# Fitting a minibinder along a strand of TonB

An exposed β-strand poses an awkward chemical problem: its backbone offers much the same hydrogen bonds as any other strand, so a binder must also fit the mix of greasy and polar side chains around it. Here the strand belonged to the energy transducer TonB from Acinetobacter, and its partner was a 72-residue minibinder. All structures and binding changes described are computed predictions, not laboratory observations.

Target: MVVDKDEFFTPRIQPEWIVPVNPQFSPEDAEYVHQTAKQTNYFVELEVWVNEKGDVIDAQILDANLADFKTEEILSAAKKAKMTYNFKPNTHFPFRFISSFYFLN

Starting binder: SEVSEKEMDKYIEEAKKIMEKDFEKMLNYSKKVLKKLKSKKQKEKFLKKLNKEMQKHDGNNRRLHVNLFPSQ

In silico complex, binder last:
Amino acid sequence: MVVDKDEFFTPRIQPEWIVPVNPQFSPEDAEYVHQTAKQTNYFVELEVWVNEKGDVIDAQILDANLADFKTEEILSAAKKAKMTYNFKPNTHFPFRFISSFYFLN
Amino acid sequence: SEVSEKEMDKYIEEAKKIMEKDFEKMLNYSKKVLKKLKSKKQKEKFLKKLNKEMQKHDGNNRRLHVNLFPSQ
């Protein structure tokens, strides 16, 4: 039985962040991004693993426009996040999800 | 200085149209809107509505979350 096309075109309940990834940045962090690193914004691409309850149980930074910027704070915030996702039958857990976060300045 | 709910909805609808074609262009448009909105409250309202629409969009909902930088 062929199943793959369901992944692209079948209506599904979309995942939502109940508690988003919200690292605590300071005014000094914003000043560093703009004045020292010469970037207008900060962005980070995160890979997260989510359990059946929607809890983020692990996280990894895949990419960012600033290396090593507030890494511990970002990963800590990710582990406090929570998603709602109505999982399809046969979903493998922990469920891997990639999300990009843009901190506009 | 405050924009109406109707004007806010127009900004959100335009961002949605752009997002269907090009995500990077949608980000640039959103920054322009944020510069036009003068109060922190209105900026937060725009971002909340925009994030909700992005989460609904199939191609972008799982990959994007936009937060206002706290020092702004």

Each candidate was made from, and compared with, the best design so far, called the reference. Substitutions were always in the binder, and the residues they touched were TonB's.

## 1. Ser71 and Gln72

The first candidate had lysine in place of Ser71, which rested on TonB's Pro27, and glycine in place of Gln72, which hydrogen-bonded to Asn105. The predicted loss was large, and no reliable pose emerged. The tail may have helped to anchor the binder.

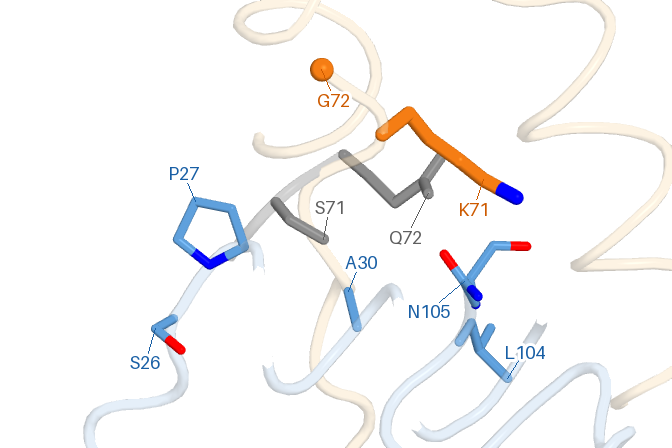
Lys71 and Gly72 overlaid on the reference pose near TonB's Pro27 and Asn105, with old side chains gray, new ones orange and target residues blue. These views use one predicted model apiece and draw its polar contacts as dashes; only those that persist from model to model count as bonds in the text.

## 2. Leu64 and Phe69

Phenylalanine in place of Leu64 came with proline in place of Phe69. Leu64 had touched TonB's Tyr102, while Phe69 sat among Phe25, Ala30, Val33 and Phe103 and shared a backbone hydrogen bond with Leu104. The modelled interface deteriorated, leaving the placement uncertain. Proline lacks both an aromatic ring and a backbone NH, which may have contributed.

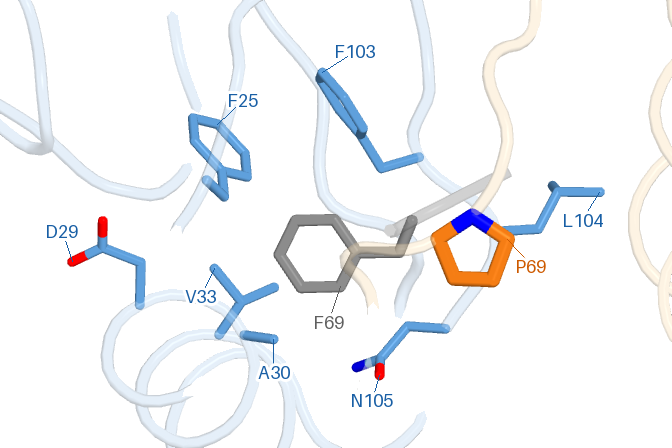
Proline in place of Phe69, near TonB's Phe25 and Phe103.

## 3. Lys31 and Phe69

This candidate carried leucine in place of Lys31, which lay against TonB's Leu104, and tyrosine in place of Phe69 in the Phe25 pocket. It was less likely to bind, by the model, and had no dependable pose. A hydroxyl may be unwelcome in so nonpolar a pocket.

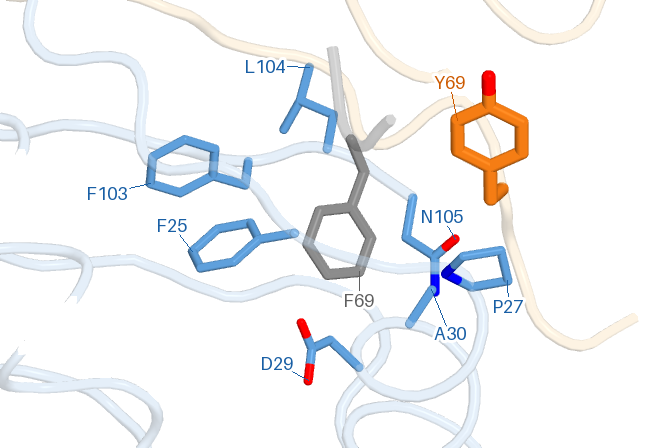
Tyr69 overlaid on the reference pose beside TonB's Phe25 and Ala30.

## 4. Asp58 and Asn67

Tyrosine went in place of Asp58, which had no lasting contact, and aspartate in place of Asn67, which bonded to TonB's Asn22 and touched Phe103. A predicted loss followed, with no trustworthy pose. Placing a charge beside Phe103 was one possible cost.

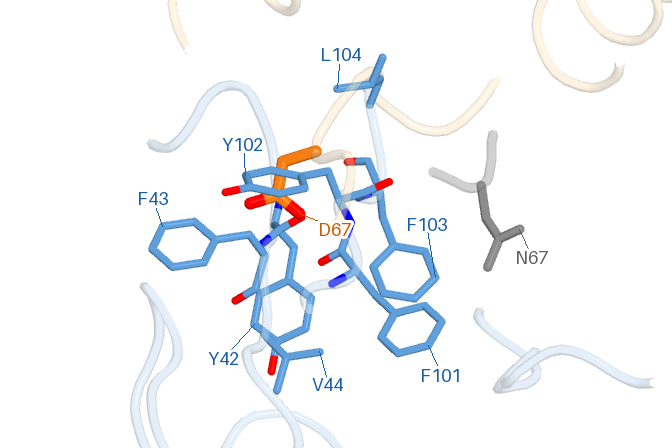
Asp67 overlaid on the reference pose near TonB's Phe101 and Phe103.

## 5. Arg63 and Phe69

Asparagine in place of Arg63, a backbone partner of TonB's Ser100, accompanied proline in place of the pocket-filling Phe69. Predicted binding was about unchanged, and the reference stayed. In a shifted pose, Pro69 made no lasting contact, while Asn63 bonded to Ser99 and added backbone pairing with Tyr102. Those bonds may have offset the missing ring.

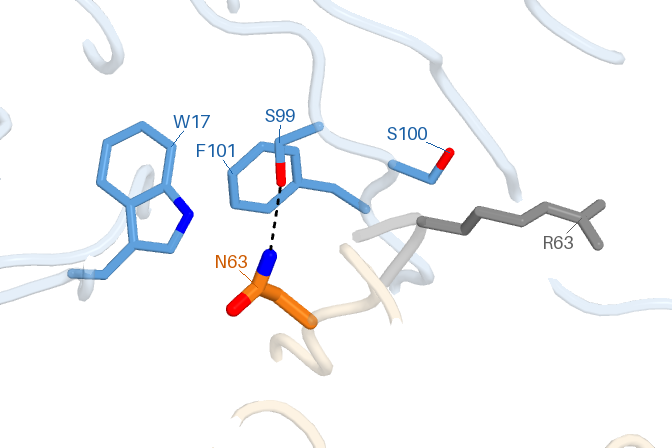
Asparagine in place of Arg63 near TonB's Ser99, with the old binder overlaid on the new pose.

## 6. Phe23 and Phe69

Next came methionine in place of Phe23, which leaned on TonB's Tyr102, and isoleucine in place of Phe69 in the pocket. The pair was expected to hurt, and the binder could not be placed reliably. Both substitutions were hydrophobic, suggesting that greasiness alone was not enough.

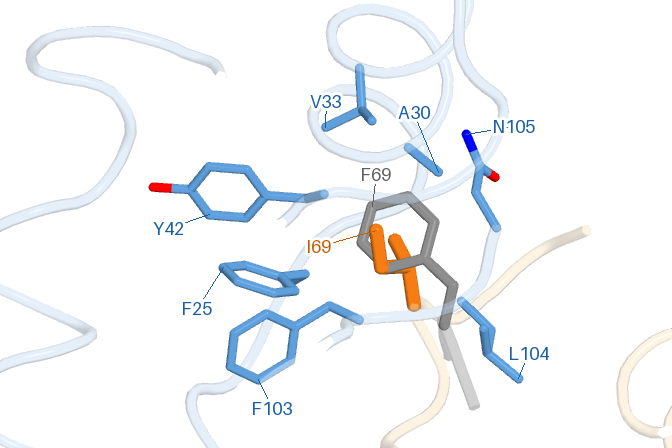
Isoleucine in place of Phe69, near TonB's Phe25 and Val33.

## 7. Gln55 and Asn67

Asparagine stood in place of Gln55, which touched TonB's Glu16, and isoleucine in place of Asn67, the partner of Asn22. The modelled interface improved, and this became the reference. Ile67 kept the backbone pairing and lay against Phe101 and Phe103, while Asn55 only grazed Gln14. Elsewhere, the binder's Arg62 gained a salt bridge to TonB's Glu45. The added packing and bridge plausibly helped, though neither substitution was tried alone.

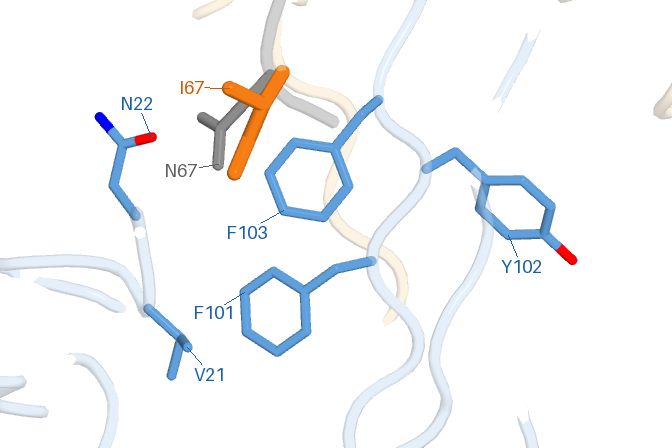
Isoleucine in place of Asn67, beside TonB's Phe101 and Phe103.

## 8. Leu68 and Phe69

Phenylalanine in place of Leu68, which brushed TonB's Leu104, was paired with glutamate in place of Phe69 in the pocket. The model predicted a loss. The binder shifted, Phe68 found no stable partner, and Glu69 merely skimmed Leu104. A carboxylate was probably too costly to bury there.

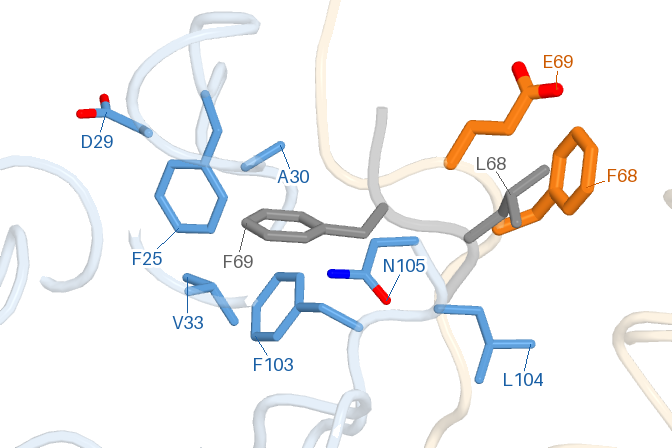
The Phe68 and Glu69 substitutions, near TonB's Phe25 and Leu104.

## 9. Leu27 and Pro70

This candidate put tyrosine in place of Leu27, which contacted TonB's Tyr102 and Leu104, and isoleucine in place of Pro70, which rested on Phe25. Binding became far less likely, by the model, with no credible pose. Crowding by tyrosine or a loosened loop could have been responsible.

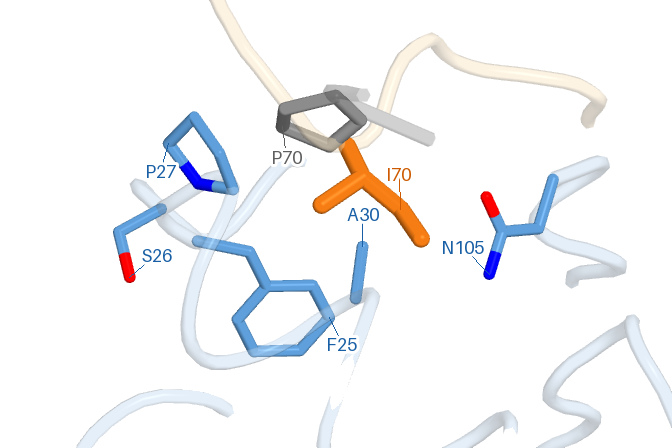
Ile70 overlaid on the reference pose near TonB's Phe25 and Ser26.

## 10. Phe23 and Phe69

Isoleucine went in place of both Phe23, on TonB's Tyr102, and Phe69, in the pocket. The modelled interface deteriorated. With the pose shifted, Ile23 made no lasting contact, Ile69 only brushed Asn22 and Leu104, and the binder's Arg63 lost its backbone pairing. A shorter, branched side chain apparently could not stand in for the rings.

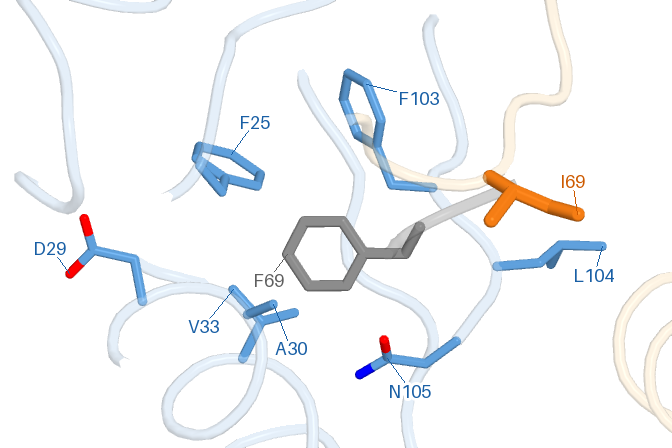
Isoleucine in place of Phe69, near TonB's Phe25 and Leu104.

## 11. Asp58 and Asn61

Alanine in place of Asp58, which grazed TonB's Gln14, joined leucine in place of Asn61, which lay against Phe95 and Phe97 and bonded to the backbones of Arg96 and Ile98. The predicted loss was large, and the pose unresolved. Leucine's side chain cannot hydrogen-bond, so this loop may have lost an anchor.

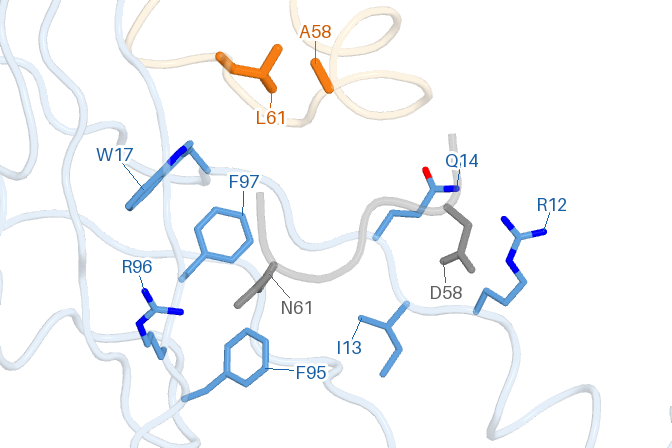
Ala58 and Leu61 overlaid on the reference pose near TonB's Gln14 and Arg96.

## 12. Leu34 and Arg63

Here phenylalanine stood in place of Leu34, which skimmed TonB's Leu104, and glutamate in place of Arg63, which touched Pro15 and Phe97 and paired with Ile98 and Ser100. The combination was expected to hurt. The binder moved, leaving Phe34 without a partner and Glu63 scarcely reaching Ser100. Reversing the charge may have unsettled the strand pairing.

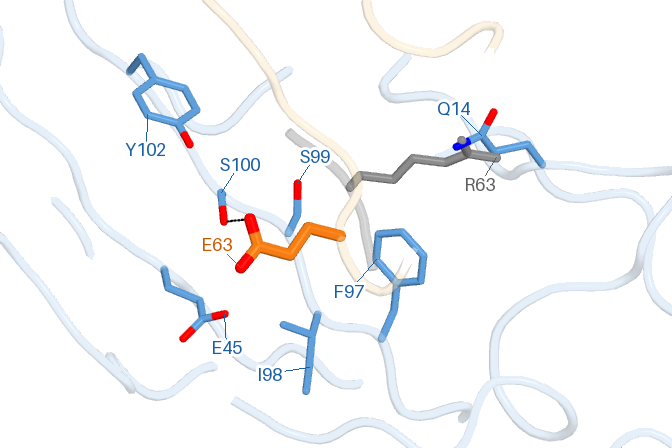
Glutamate in place of Arg63, near TonB's Phe97 and Ser100.

## 13. Lys31 and Asn61

Glutamine went in place of Lys31, which bonded to TonB's Asn41 and touched Leu104, and leucine in place of Asn61, the partner of Arg96 and Ile98. The result was a predicted loss. Gln31 retained only Leu104, and Leu61 made just glancing contacts. Missing hydrogen bonds at either position could explain it.

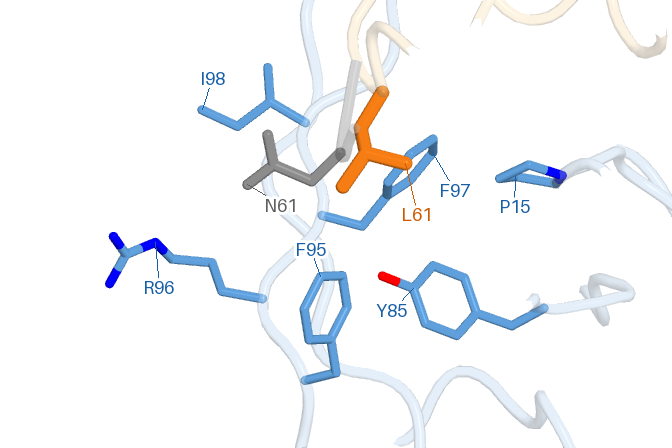
Leucine in place of Asn61, near TonB's Arg96 and Ile98.

## 14. Leu27 and Asn61

This candidate had isoleucine in place of both Leu27, beside TonB's Tyr102 and Leu104, and Asn61, beside Phe95 and Phe97. The modelled interface deteriorated sharply, and no convincing pose remained. Like leucine, isoleucine removed the amide at position 61, a plausible shared cause, though branching at position 27 may also have mattered.

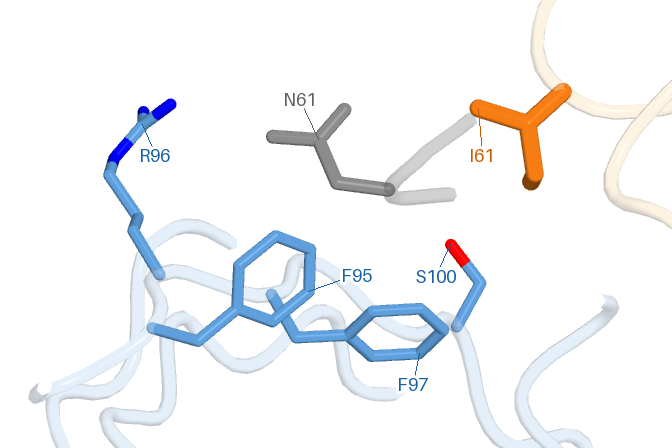
Ile61 overlaid on the reference pose near TonB's Phe95 and Arg96.

## 15. Arg62 and Phe69

Isoleucine in place of Arg62, the salt-bridge partner of TonB's Glu45, came with tyrosine in place of Phe69 in the pocket. By the model, this candidate was less likely to bind. Ile62 touched Phe95 instead, and Tyr69 kept only a faint contact with Leu104. Losing the bridge, the pocket contacts or both probably accounted for it.

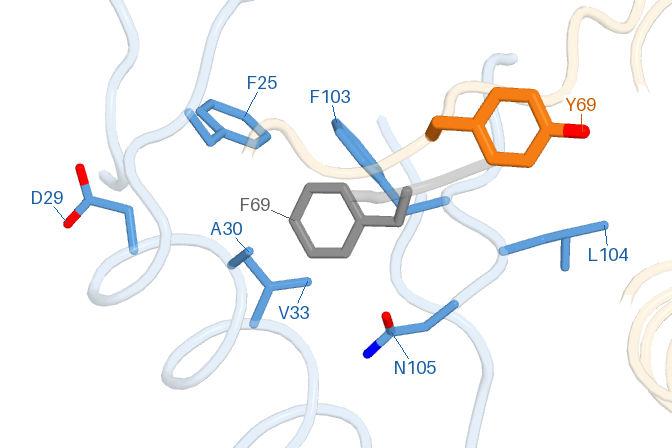
Tyrosine in place of Phe69, near TonB's Phe25 and Leu104.

## 16. Asp58 and Asn60

Threonine stood in place of Asp58, which brushed TonB's Gln14, and aspartate in place of Asn60, which had no regular partner. A predicted gain made this the new reference. Asp60 formed a salt bridge with Lys88, while Thr58 made no lasting contact. The loop's negative charge had in effect moved to where a lysine could meet it, which likely helped.

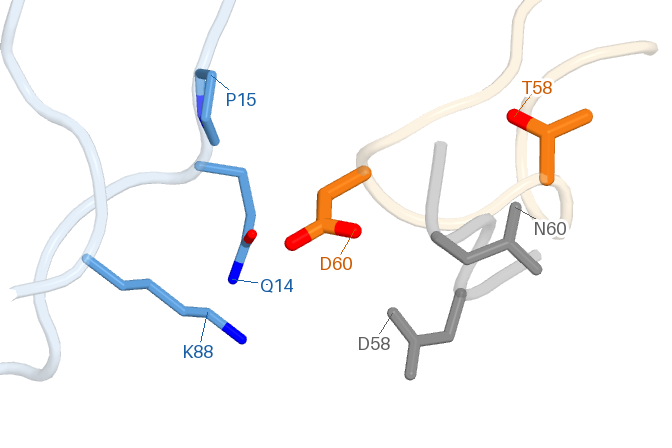
The Thr58 and Asp60 substitutions near TonB's Gln14 and Lys88, with the old binder overlaid on the new pose.

## 17. Arg63 and Ile67

Asparagine went in place of both Arg63, which lay on TonB's Phe97, and Ile67, which touched Phe101 and Phe103. The modelled interface improved, and both substitutions were kept. Asn63 hydrogen-bonded to Trp17 and Ser99, and the binder's His65 settled against Trp17 and Pro20. Asn67, the starting residue restored, gave up Phe101. The contacts pointed to Asn63 as the likelier contributor, although it was never tried alone.

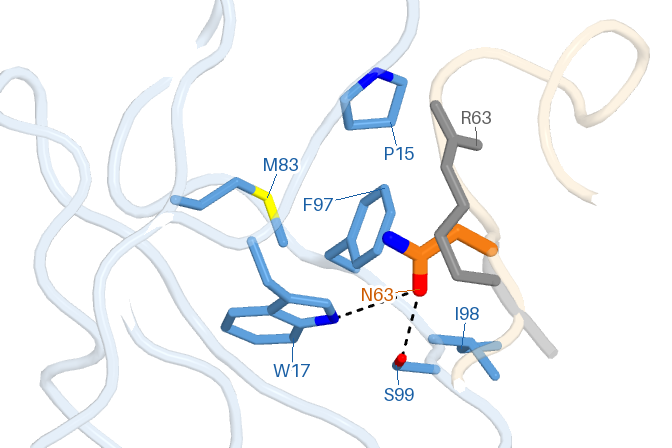
Asparagine in place of Arg63, beside TonB's Trp17 and Ser99.

## What TonB asked of a binder

Candidate 17 was the best overall, with a large predicted gain over the start. It carried forward Asn55, Thr58, Asp60 and Asn63.

Final binder: SEVSEKEMDKYIEEAKKIMEKDFEKMLNYSKKVLKKLKSKKQKEKFLKKLNKEMNKHTGDNRNLHVNLFPSQ

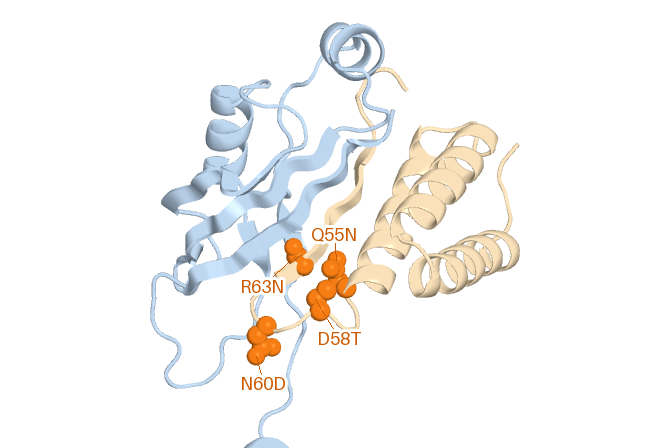
The final complex, with TonB pale blue, the binder pale orange and side chains that differ from the start as orange spheres.

The predictions favored a binder whose backbone, from Asn61 to Phe69, paired with TonB's Ile98, Ser100, Tyr102 and Leu104. At one end they preferred polar side chains: Asp60 facing TonB's Arg12 and Lys88, Arg62 facing its Glu45, and small amides at binder positions 61 and 63. At the other they preferred phenylalanine at position 69, in the pocket around TonB's Phe25, followed by Pro70 and the original tail. Position 67 accommodated asparagine or isoleucine, and the binder's helical Phe23, Leu27 and Lys31 covered TonB's Tyr102 and Leu104.

Because substitutions came in pairs, the warnings remain inferences. The predictions argued against aliphatic side chains at binder position 61, negative charge at 63, 67 or 69, and giving up Phe69, even for tyrosine.